Editing a minibinder against a transglycosylase SLT domain protein

The target is a transglycosylase SLT domain-containing protein from Cupriavidus.

Target sequence: MRVRLGKLLGAAAIAGMGSVASASDDAELAQCFAATEIEYQVPSCILRGIHQVESSGSKSTTMVSRPNRNGSRDYGIMQLNDFWIRVFQRNFGITAQQIVQDRCLAIRGAGYVLRYEINRARDFWTGVARYHNPDPVIGYGYVLRVADAARRFGCQIK

Starting binder: MAEEFTFSRLLKILDAIMDDDGNIDPEKMRRYKAENPDYAKYLDRFDDDQLKRGKRLKEEFGFDFR

The two are predicted to dock like this:
């Protein structure tokens, strides 16, 4: 499954070199998150929280992580792992390059992965945890970070 | 392990080990770990603040997803 330990710092160094997106990119990405919520029945506020945790809300079209501990990499603003890239290529013909360069496709891919993990776990927050890491302790630490980030994007919090 | 260590499982564990004030009861935690060694290996790695925040998580977001 996903291993995130090796990605902690590498993605930011690559992404910072030249991507300054226009203000209209914010509106486009917001629409991509909303569309992905409809397609995969996952809350867009959680997907936007994942975006914040994974890439600090990056709008980069060049983001690729340093190698993870197992040698895999994570791709695009939603940091989709090589495992999922292989699934996307095999099943849909989607490439790592497309995930990196097409931010809306990256968001849509993240929606796919999140729905898959929720269904497999039969537990919403366990699915969110496993987007990041199959180890429960690491994964639930991630859940806390995602939930904290998601509060600003319209999740119902009371 | 008899069951997967899901978030729902963690919430059930927290119900068993928290006191009436919502704090982790050290004696209940010790007993639970002794009775459930497969879960104890995960519980040993959480800090108490993480456990308390995890319990509040479902209440804070107020949505029911499948």
């Amino acid at each position: 499954m996903r291993v995130r330990l090796g990605k902690l710092l590498g993605a930011a160094a690559i992404a910072g070199m030249g991507s300054v997106a226009s203000a209209s990119d914010d509106a486009e990405l917001a629409q991509c998150f909303a569309a992905t919520e409809i397609e995969y029945q996952v809350p867009s506020c959680i997907l936007r929280g994942i975006h914040q945790v994974e890439s600090s809300g990056s709008k980069s079209t060049t983001m690729v992580s340093r190698p993870n501990r197992n040698g895999s990499r994570d791709y695009g603003i939603m940091q989709l792992n090589d495992f999922w890239i292989r699934v996307f290529q095999r099943n849909f013909g989607i490439t790592a390059q497309q995930i990196v360069q097409d931010r809306c496709l990256a968001i849509r891919g993240a929606g796919y992965v999140l729905r898959y993990e929720i269904n497999r776990a039969r537990d919403f927050w366990t699915g969110v945890a496993r987007y990041h890491n199959p180890d429960p302790v690491i994964g639930y630490g991630y859940v806390l970070r995602v939930a904290d980030a998601a509060r600003r994007f319209g999740c119902q919090i009371k | 392990m008899a069951e997967e260590f899901t978030f729902s499982r963690l919430l059930k564990i927290l119900d068993a080990i928290m006191d009436d004030d919502g704090n982790i009861d050290p004696e209940k935690m010790r007993r639970y770990k002794a009775e459930n060694p497969d879960y104890a290996k995960y519980l040993d790695r959480f800090d108490d603040d993480q456990l308390k925040r995890g319990k509040r998580l479902k209440e804070e977001f107020g949505f029911d997803f499948r």

However plausible they seem, the structures and binding outcomes described here are computed, not measured.

The first step is E4→D + T6→D + F46→I. Binder E4 forms a salt bridge with target R130, T6 grazes the target around T126, and F46 rests on target V137 and Y140. Judged against the starting design, our first incumbent, these edits greatly diminish predicted binding and are dropped. I46 keeps its partners, but D4 loses the salt bridge, the binder shifts, and backbone hydrogen bonds to target D123 and K158 disappear. Aspartate may be too short at position 4, though any of the edits could be responsible.

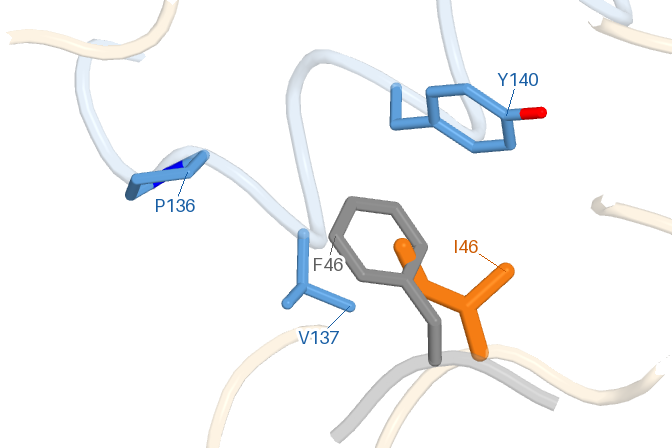
F46→I beside target P136, V137 and Y140, with the old side chain gray, the new one orange and target residues blue. Throughout, dashed lines are the polar contacts of just the one model drawn; the text counts only contacts that most of the models share.

Next comes F7→A + K41→E + R45→Q. In the binder's first helix, F7 lies against target W125 and Y140. In its third, K41 has no steady contact, while R45 pairs with target D135 and touches V137. The binder is now predicted to bind far less readily, so the incumbent stays. The variant cannot be placed reliably, but stripping an aromatic ring and a salt bridge together is a plausible cause.

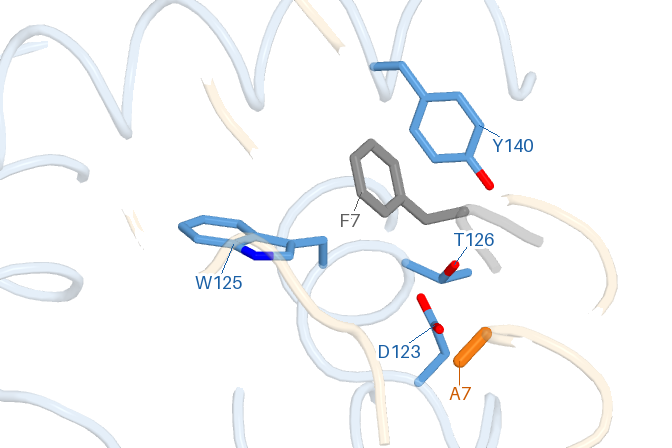
F7→A overlaid on the incumbent's pose, near target D123, W125, T126 and Y140.

R45→F + F46→Y replaces the arginine paired with target D135 and the neighboring ring on target V137 and Y140. With both applied, modelled binding is sharply reduced, and neither is kept. No trustworthy arrangement emerges, so the cost of losing the charge or burying a hydroxyl remains conjecture.

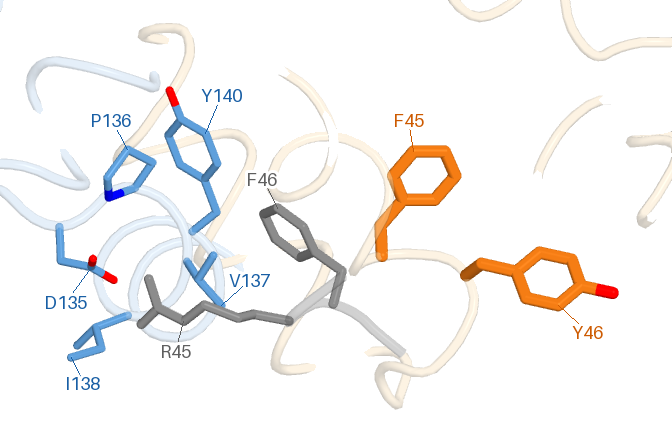
R45→F + F46→Y overlaid on the incumbent's pose, near target D135, V137 and Y140.

In Y42→D + R45→N + R66→W, the outgoing Y42 covers target P136 and V137, R45 pairs with target D135, and the terminal R66 makes a backbone hydrogen bond to target R115. This variant's predicted affinity is lower than the incumbent's, and it is set aside. W66 finds target I118, R122, D123 and F124, but D42 disengages and N45 loses the salt bridge. The losses in the third helix may outweigh anything gained at the tail.

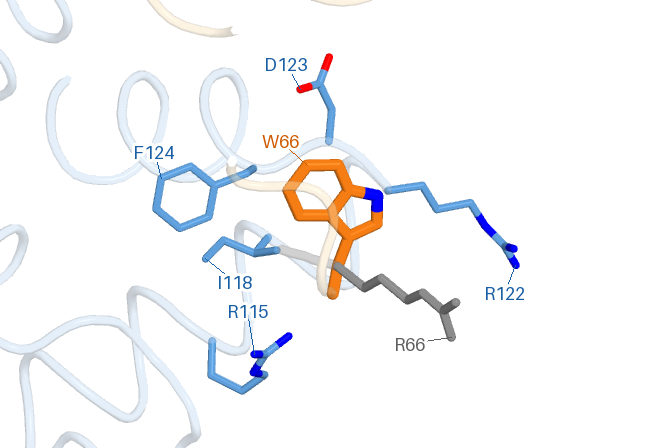
R66→W among target R115, I118, R122, D123 and F124.

F63→L alters a binder loop residue nestled among target P43, I46, F124, W125 and C155. As far as predicted binding goes, the edit is about neutral, and F63 stays. Leucine still reaches target I46, F124 and W125, suggesting that a smaller hydrophobic side chain covers the essential part of this patch.

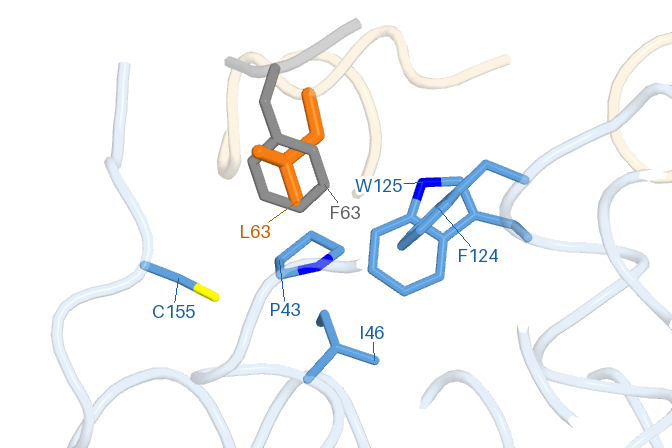
F63→L among target P43, I46, F124, W125 and C155.

The next step is S8→A + R45→Q + R53→S. Binder S8 hydrogen-bonds to target D123, R45 pairs with target D135, and R53, in the fourth helix, leans on target L144. Judged against the incumbent, the set diminishes computed binding and is discarded. A8 retains only its backbone bond, while Q45 and S53 still touch target V137 and L144, respectively. The missing polar side-chain interactions probably account for the decline.

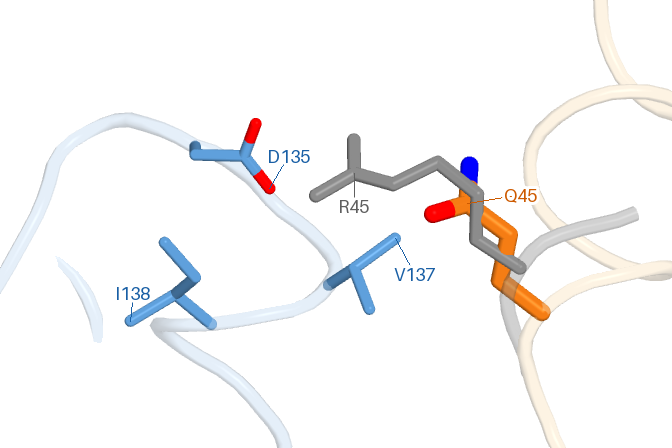
R45→Q beside target D135, V137 and I138.

F63→Y + F65→D changes two rings in the binder's tail, both touching target P43 and F124. The binder is now expected to bind more readily, and this variant becomes the incumbent. Y63 keeps most of its hydrophobic contacts and adds a hydrogen bond to the backbone of target Q156. D65 has no steady partner, and binder E60 now meets target R151. The new contacts might help, but this step cannot apportion credit.

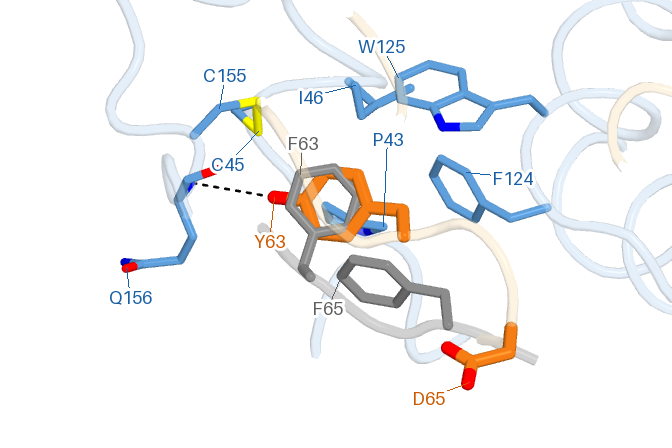
F63→Y + F65→D near target P43, I46, F124, W125 and Q156.

F5→A + L57→M edits a loop residue lying on target P136 and a fourth-helix residue lying on target W125. With these applied, predicted binding is greatly reduced, and the incumbent stands. There is no dependable model of the complex, so the lost ring and the more flexible methionine both remain suspects.

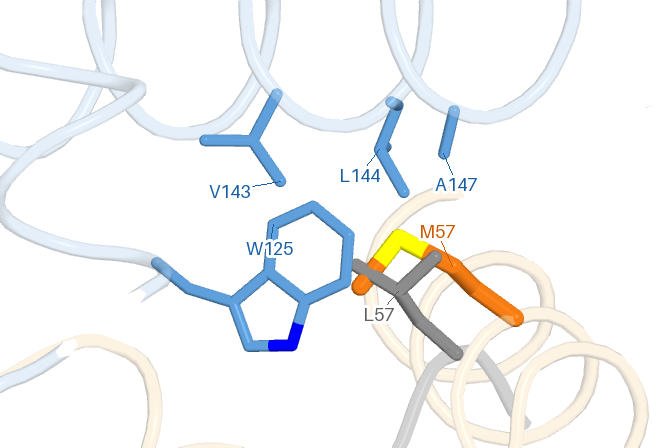
L57→M near target W125, V143, L144 and A147.

F5→L then changes the ring on target P136 alone. The variant's computed affinity is far lower than the incumbent's, so F5 is retained. Leucine still touches that proline, but the binder shifts, separating E60 from target R151 and breaking Y63's bond to target Q156. In this design the ring may help set the binder's orientation, although the local contacts do not explain so large a loss.

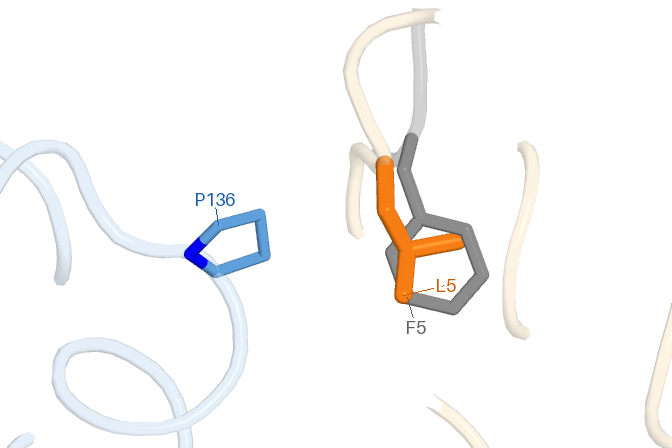
F5→L beside target P136.

Next is E4→R + R53→K + E59→R. In the incumbent, E4 pairs with target R130, R53 touches target L144 and pairs with D148, and E59 brushes target K158. For predicted binding the combination is detrimental, and it is dropped. Both salt bridges vanish, and of the new residues only K53 stays in contact, at target L144. Target R130 probably repels R4, and lysine may lack arginine's reach at position 53.

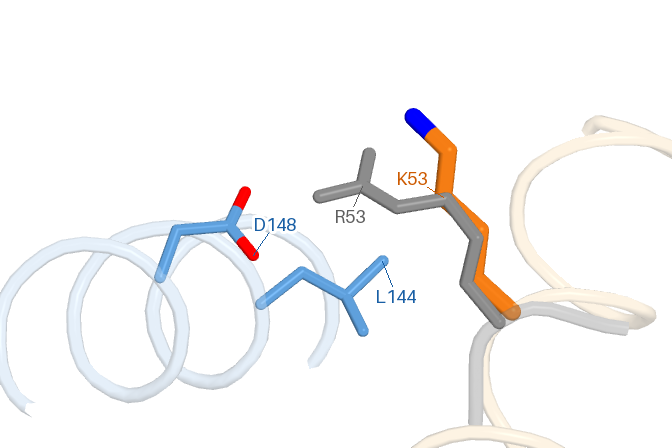
R53→K beside target L144 and D148.

S8→R + F46→M + D47→S replaces the serine bonded to target D123, the ring on target V137 and Y140, and a loop aspartate without a steady partner. Judged against the incumbent, these edits improve predicted binding, and all are carried forward. R8 forms a salt bridge with target D123 and a hydrogen bond to the backbone of target R122. M46 preserves the hydrophobic contacts, and S47 stays free. The arginine is a tempting explanation, but its effect is not isolated.

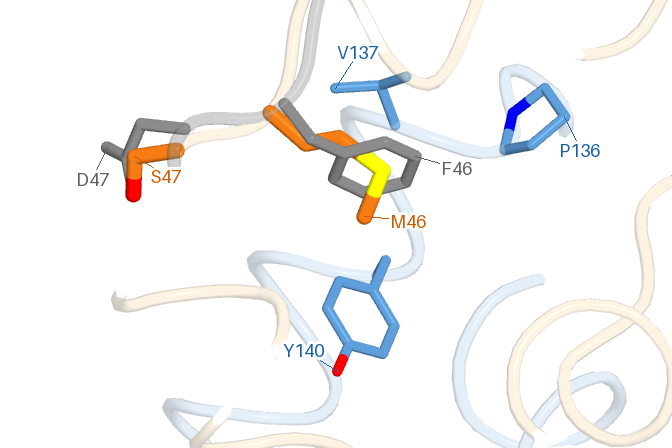
F46→M + D47→S near target P136, V137 and Y140.

E60→A removes a fourth-helix glutamate that pairs with target R151, touches I157 and shares a backbone hydrogen bond with K158. The binder is predicted to bind about as before, and E60 stays. Alanine only skims the target, but contacts rearrange, and binder E59 pairs with target K158. That new salt bridge may offset the lost one.

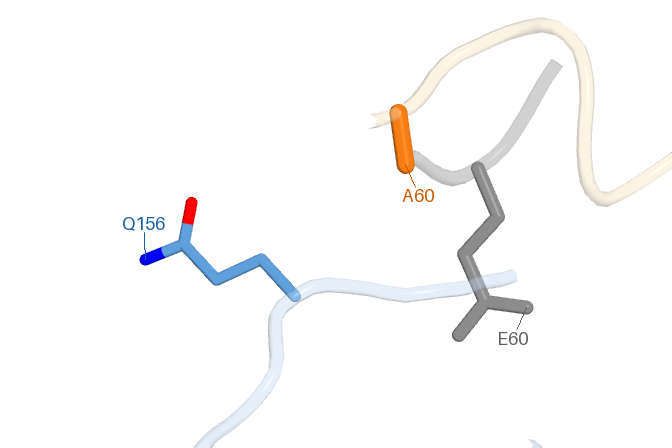
E60→A near target Q156, with the earlier binder overlaid on the new pose.

Y63→F removes the hydroxyl bonded to the backbone of target Q156. With this reversion applied, modelled binding is roughly maintained, and the incumbent keeps Y63. Phenylalanine fills the same patch and also reaches target C45, W125 and C155. The hydrogen bond therefore looks dispensable, and F65→D may have contributed to the earlier gain.

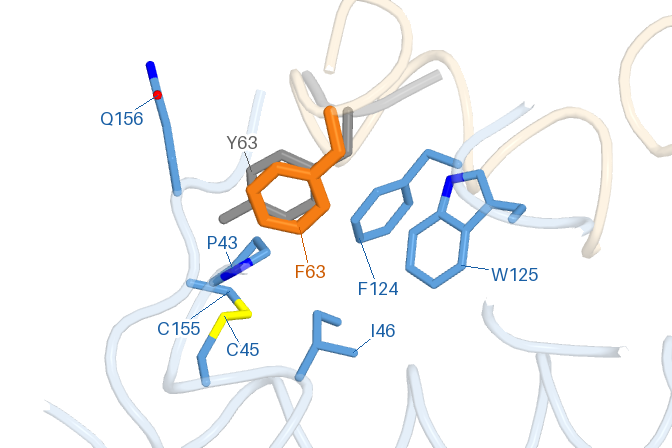
Y63→F among target P43, I46, F124, W125, C155 and Q156.

Y42→R + M46→L + Q50→K follows. Binder Y42 covers target P136 and V137, M46 meets target V137 and Y140, and Q50 touches target L144 while its backbone bonds to Y140. The variant's predicted affinity is far lower, and it is rejected. Its placement is too uncertain to read contacts, though adding charges along this largely hydrophobic target helix is plausibly costly.

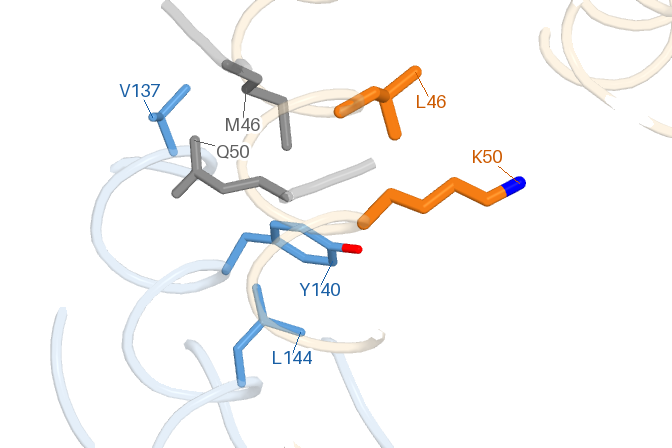
Q50→K + M46→L overlaid on the incumbent's pose, near target V137, Y140 and L144.

G54→L adds a side chain in the fourth helix, where glycine offers only a backbone hydrogen bond to target Y140. As far as predicted binding goes, the edit is beneficial, and it joins the incumbent. L54 settles against target Y140 and L144. That tyrosine now bonds to the backbone of binder F5 and T6 and touches F5, although R8 loses its salt bridge. Leucine probably fills a gap, and it may also steady the helix.

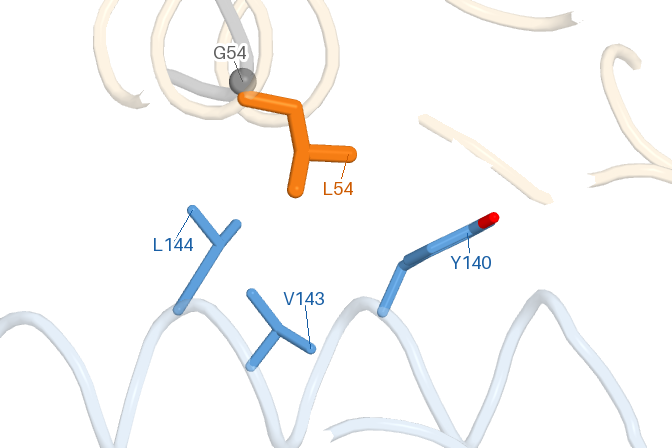
G54→L beside target Y140, V143 and L144.

L57→I moves the branch point of a side chain resting on target W125. Judged against the incumbent, it makes little difference to computed binding and is not adopted. Isoleucine additionally touches target V143, L144 and A147, so a wider set of contacts does not necessarily make a better design.

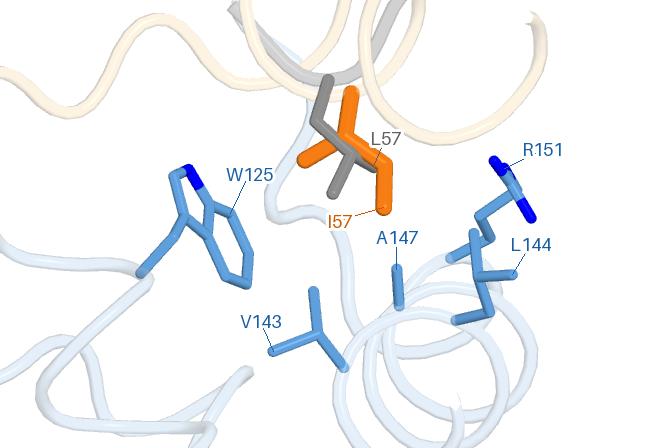
L57→I among target W125, V143, L144, A147 and R151.

Q50→D puts an acid in place of the glutamine touching target L144. The binder is expected to bind much as before, and Q50 remains. Aspartate keeps that contact, and binder R8 regains its salt bridge to target D123. Glutamine's amide does not appear essential here.

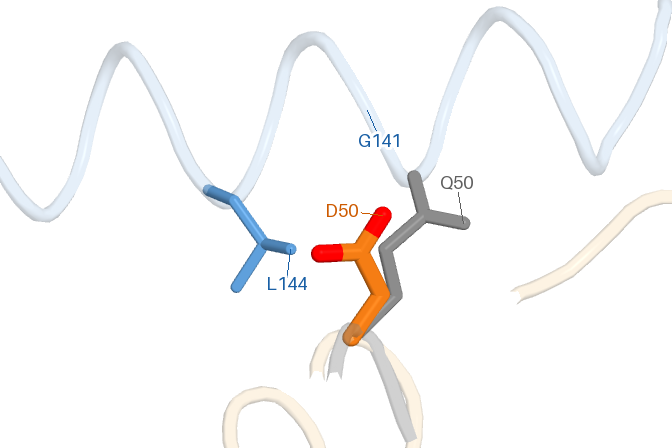
Q50→D beside target G141 and L144.

F5→L + D20→E changes the ring that now touches target P136 and Y140, along with a loop residue lacking steady contact. With both applied, predicted binding is roughly maintained, and the incumbent stands. L5 keeps both partners and the backbone bond to target Y140. The same leucine was very costly earlier, so the contacts gained with G54→L may have made this loop more tolerant, though other residues also differ.

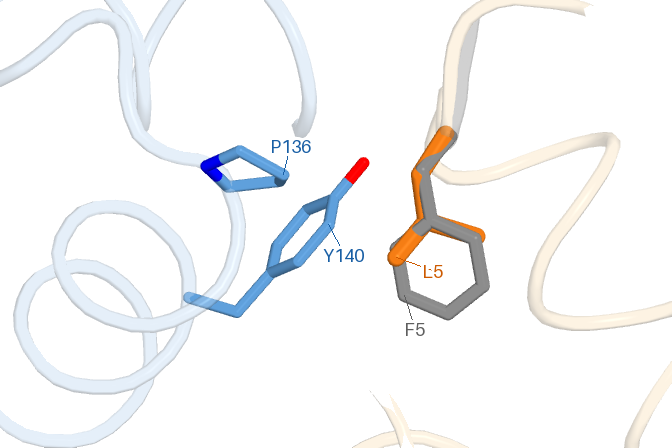
F5→L beside target P136 and Y140.

F5→L + I24→V + E59→D combines that edit with changes to I24, which has no steady partner, and E59, which grazes target I157. The variant's predicted affinity is similar to the incumbent's, and it is not kept. L5 again holds its contacts, while V24 and D59 make no lasting ones. This supports the idea that the cost of leucine at position 5 depends on the surrounding design.

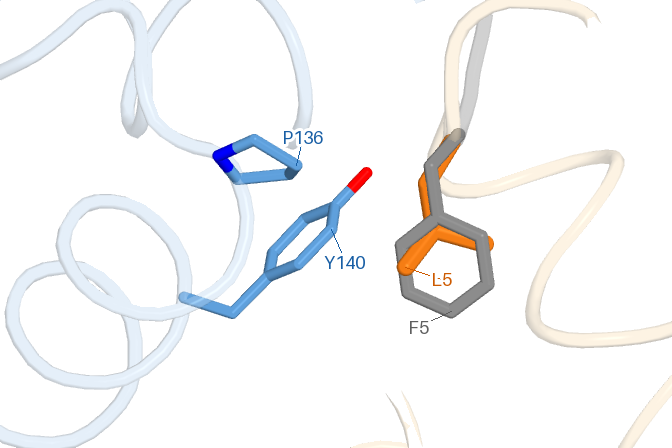
F5→L with target P136 and Y140.

The best design overall carries S8→R + F46→M + D47→S + G54→L + F63→Y + F65→D. It is predicted to bind far better than the start, with a confidently modelled interface.

Final binder: MAEEFTFRRLLKILDAIMDDDGNIDPEKMRRYKAENPDYAKYLDRMSDDQLKRLKRLKEEFGYDDR

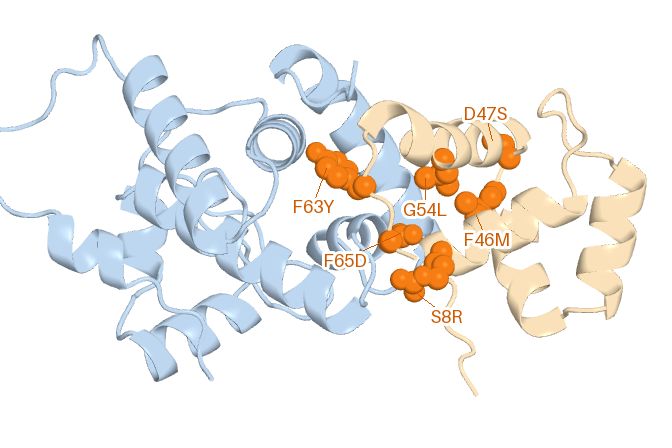
The final complex, with the target pale blue, the binder pale orange and side chains that differ from the start as orange spheres.

The predictions favor a binder that covers target W125, Y140 and their neighbors with hydrophobic side chains. Binder F7 spans both rings, L10 and M46 meet Y140, and L57 and F61 meet W125, while F5 and Y42 cover target P136. The clearest single gain comes from leucine at binder position 54, against target Y140 and L144. Position 57 also accepts isoleucine, and position 63 accepts phenylalanine, tyrosine or leucine against target I46 and F124. Position 65 needs no ring, at least alongside Y63.

Around that core, the predictions favor complementary polar residues: binder E4 opposite target R130, R45 opposite target D135, R53 opposite target D148, and R8 near target R122 and D123. These preferences are inferred from combined edits, whereas single edits show that Q50 and E60 are replaceable. The models argue against combinations that break those charge pairs, cut F5 or F7 down to alanine, or put a charge in place of Y42. Phenylalanine remains the safer choice at position 5, where leucine is tolerated only in the later designs.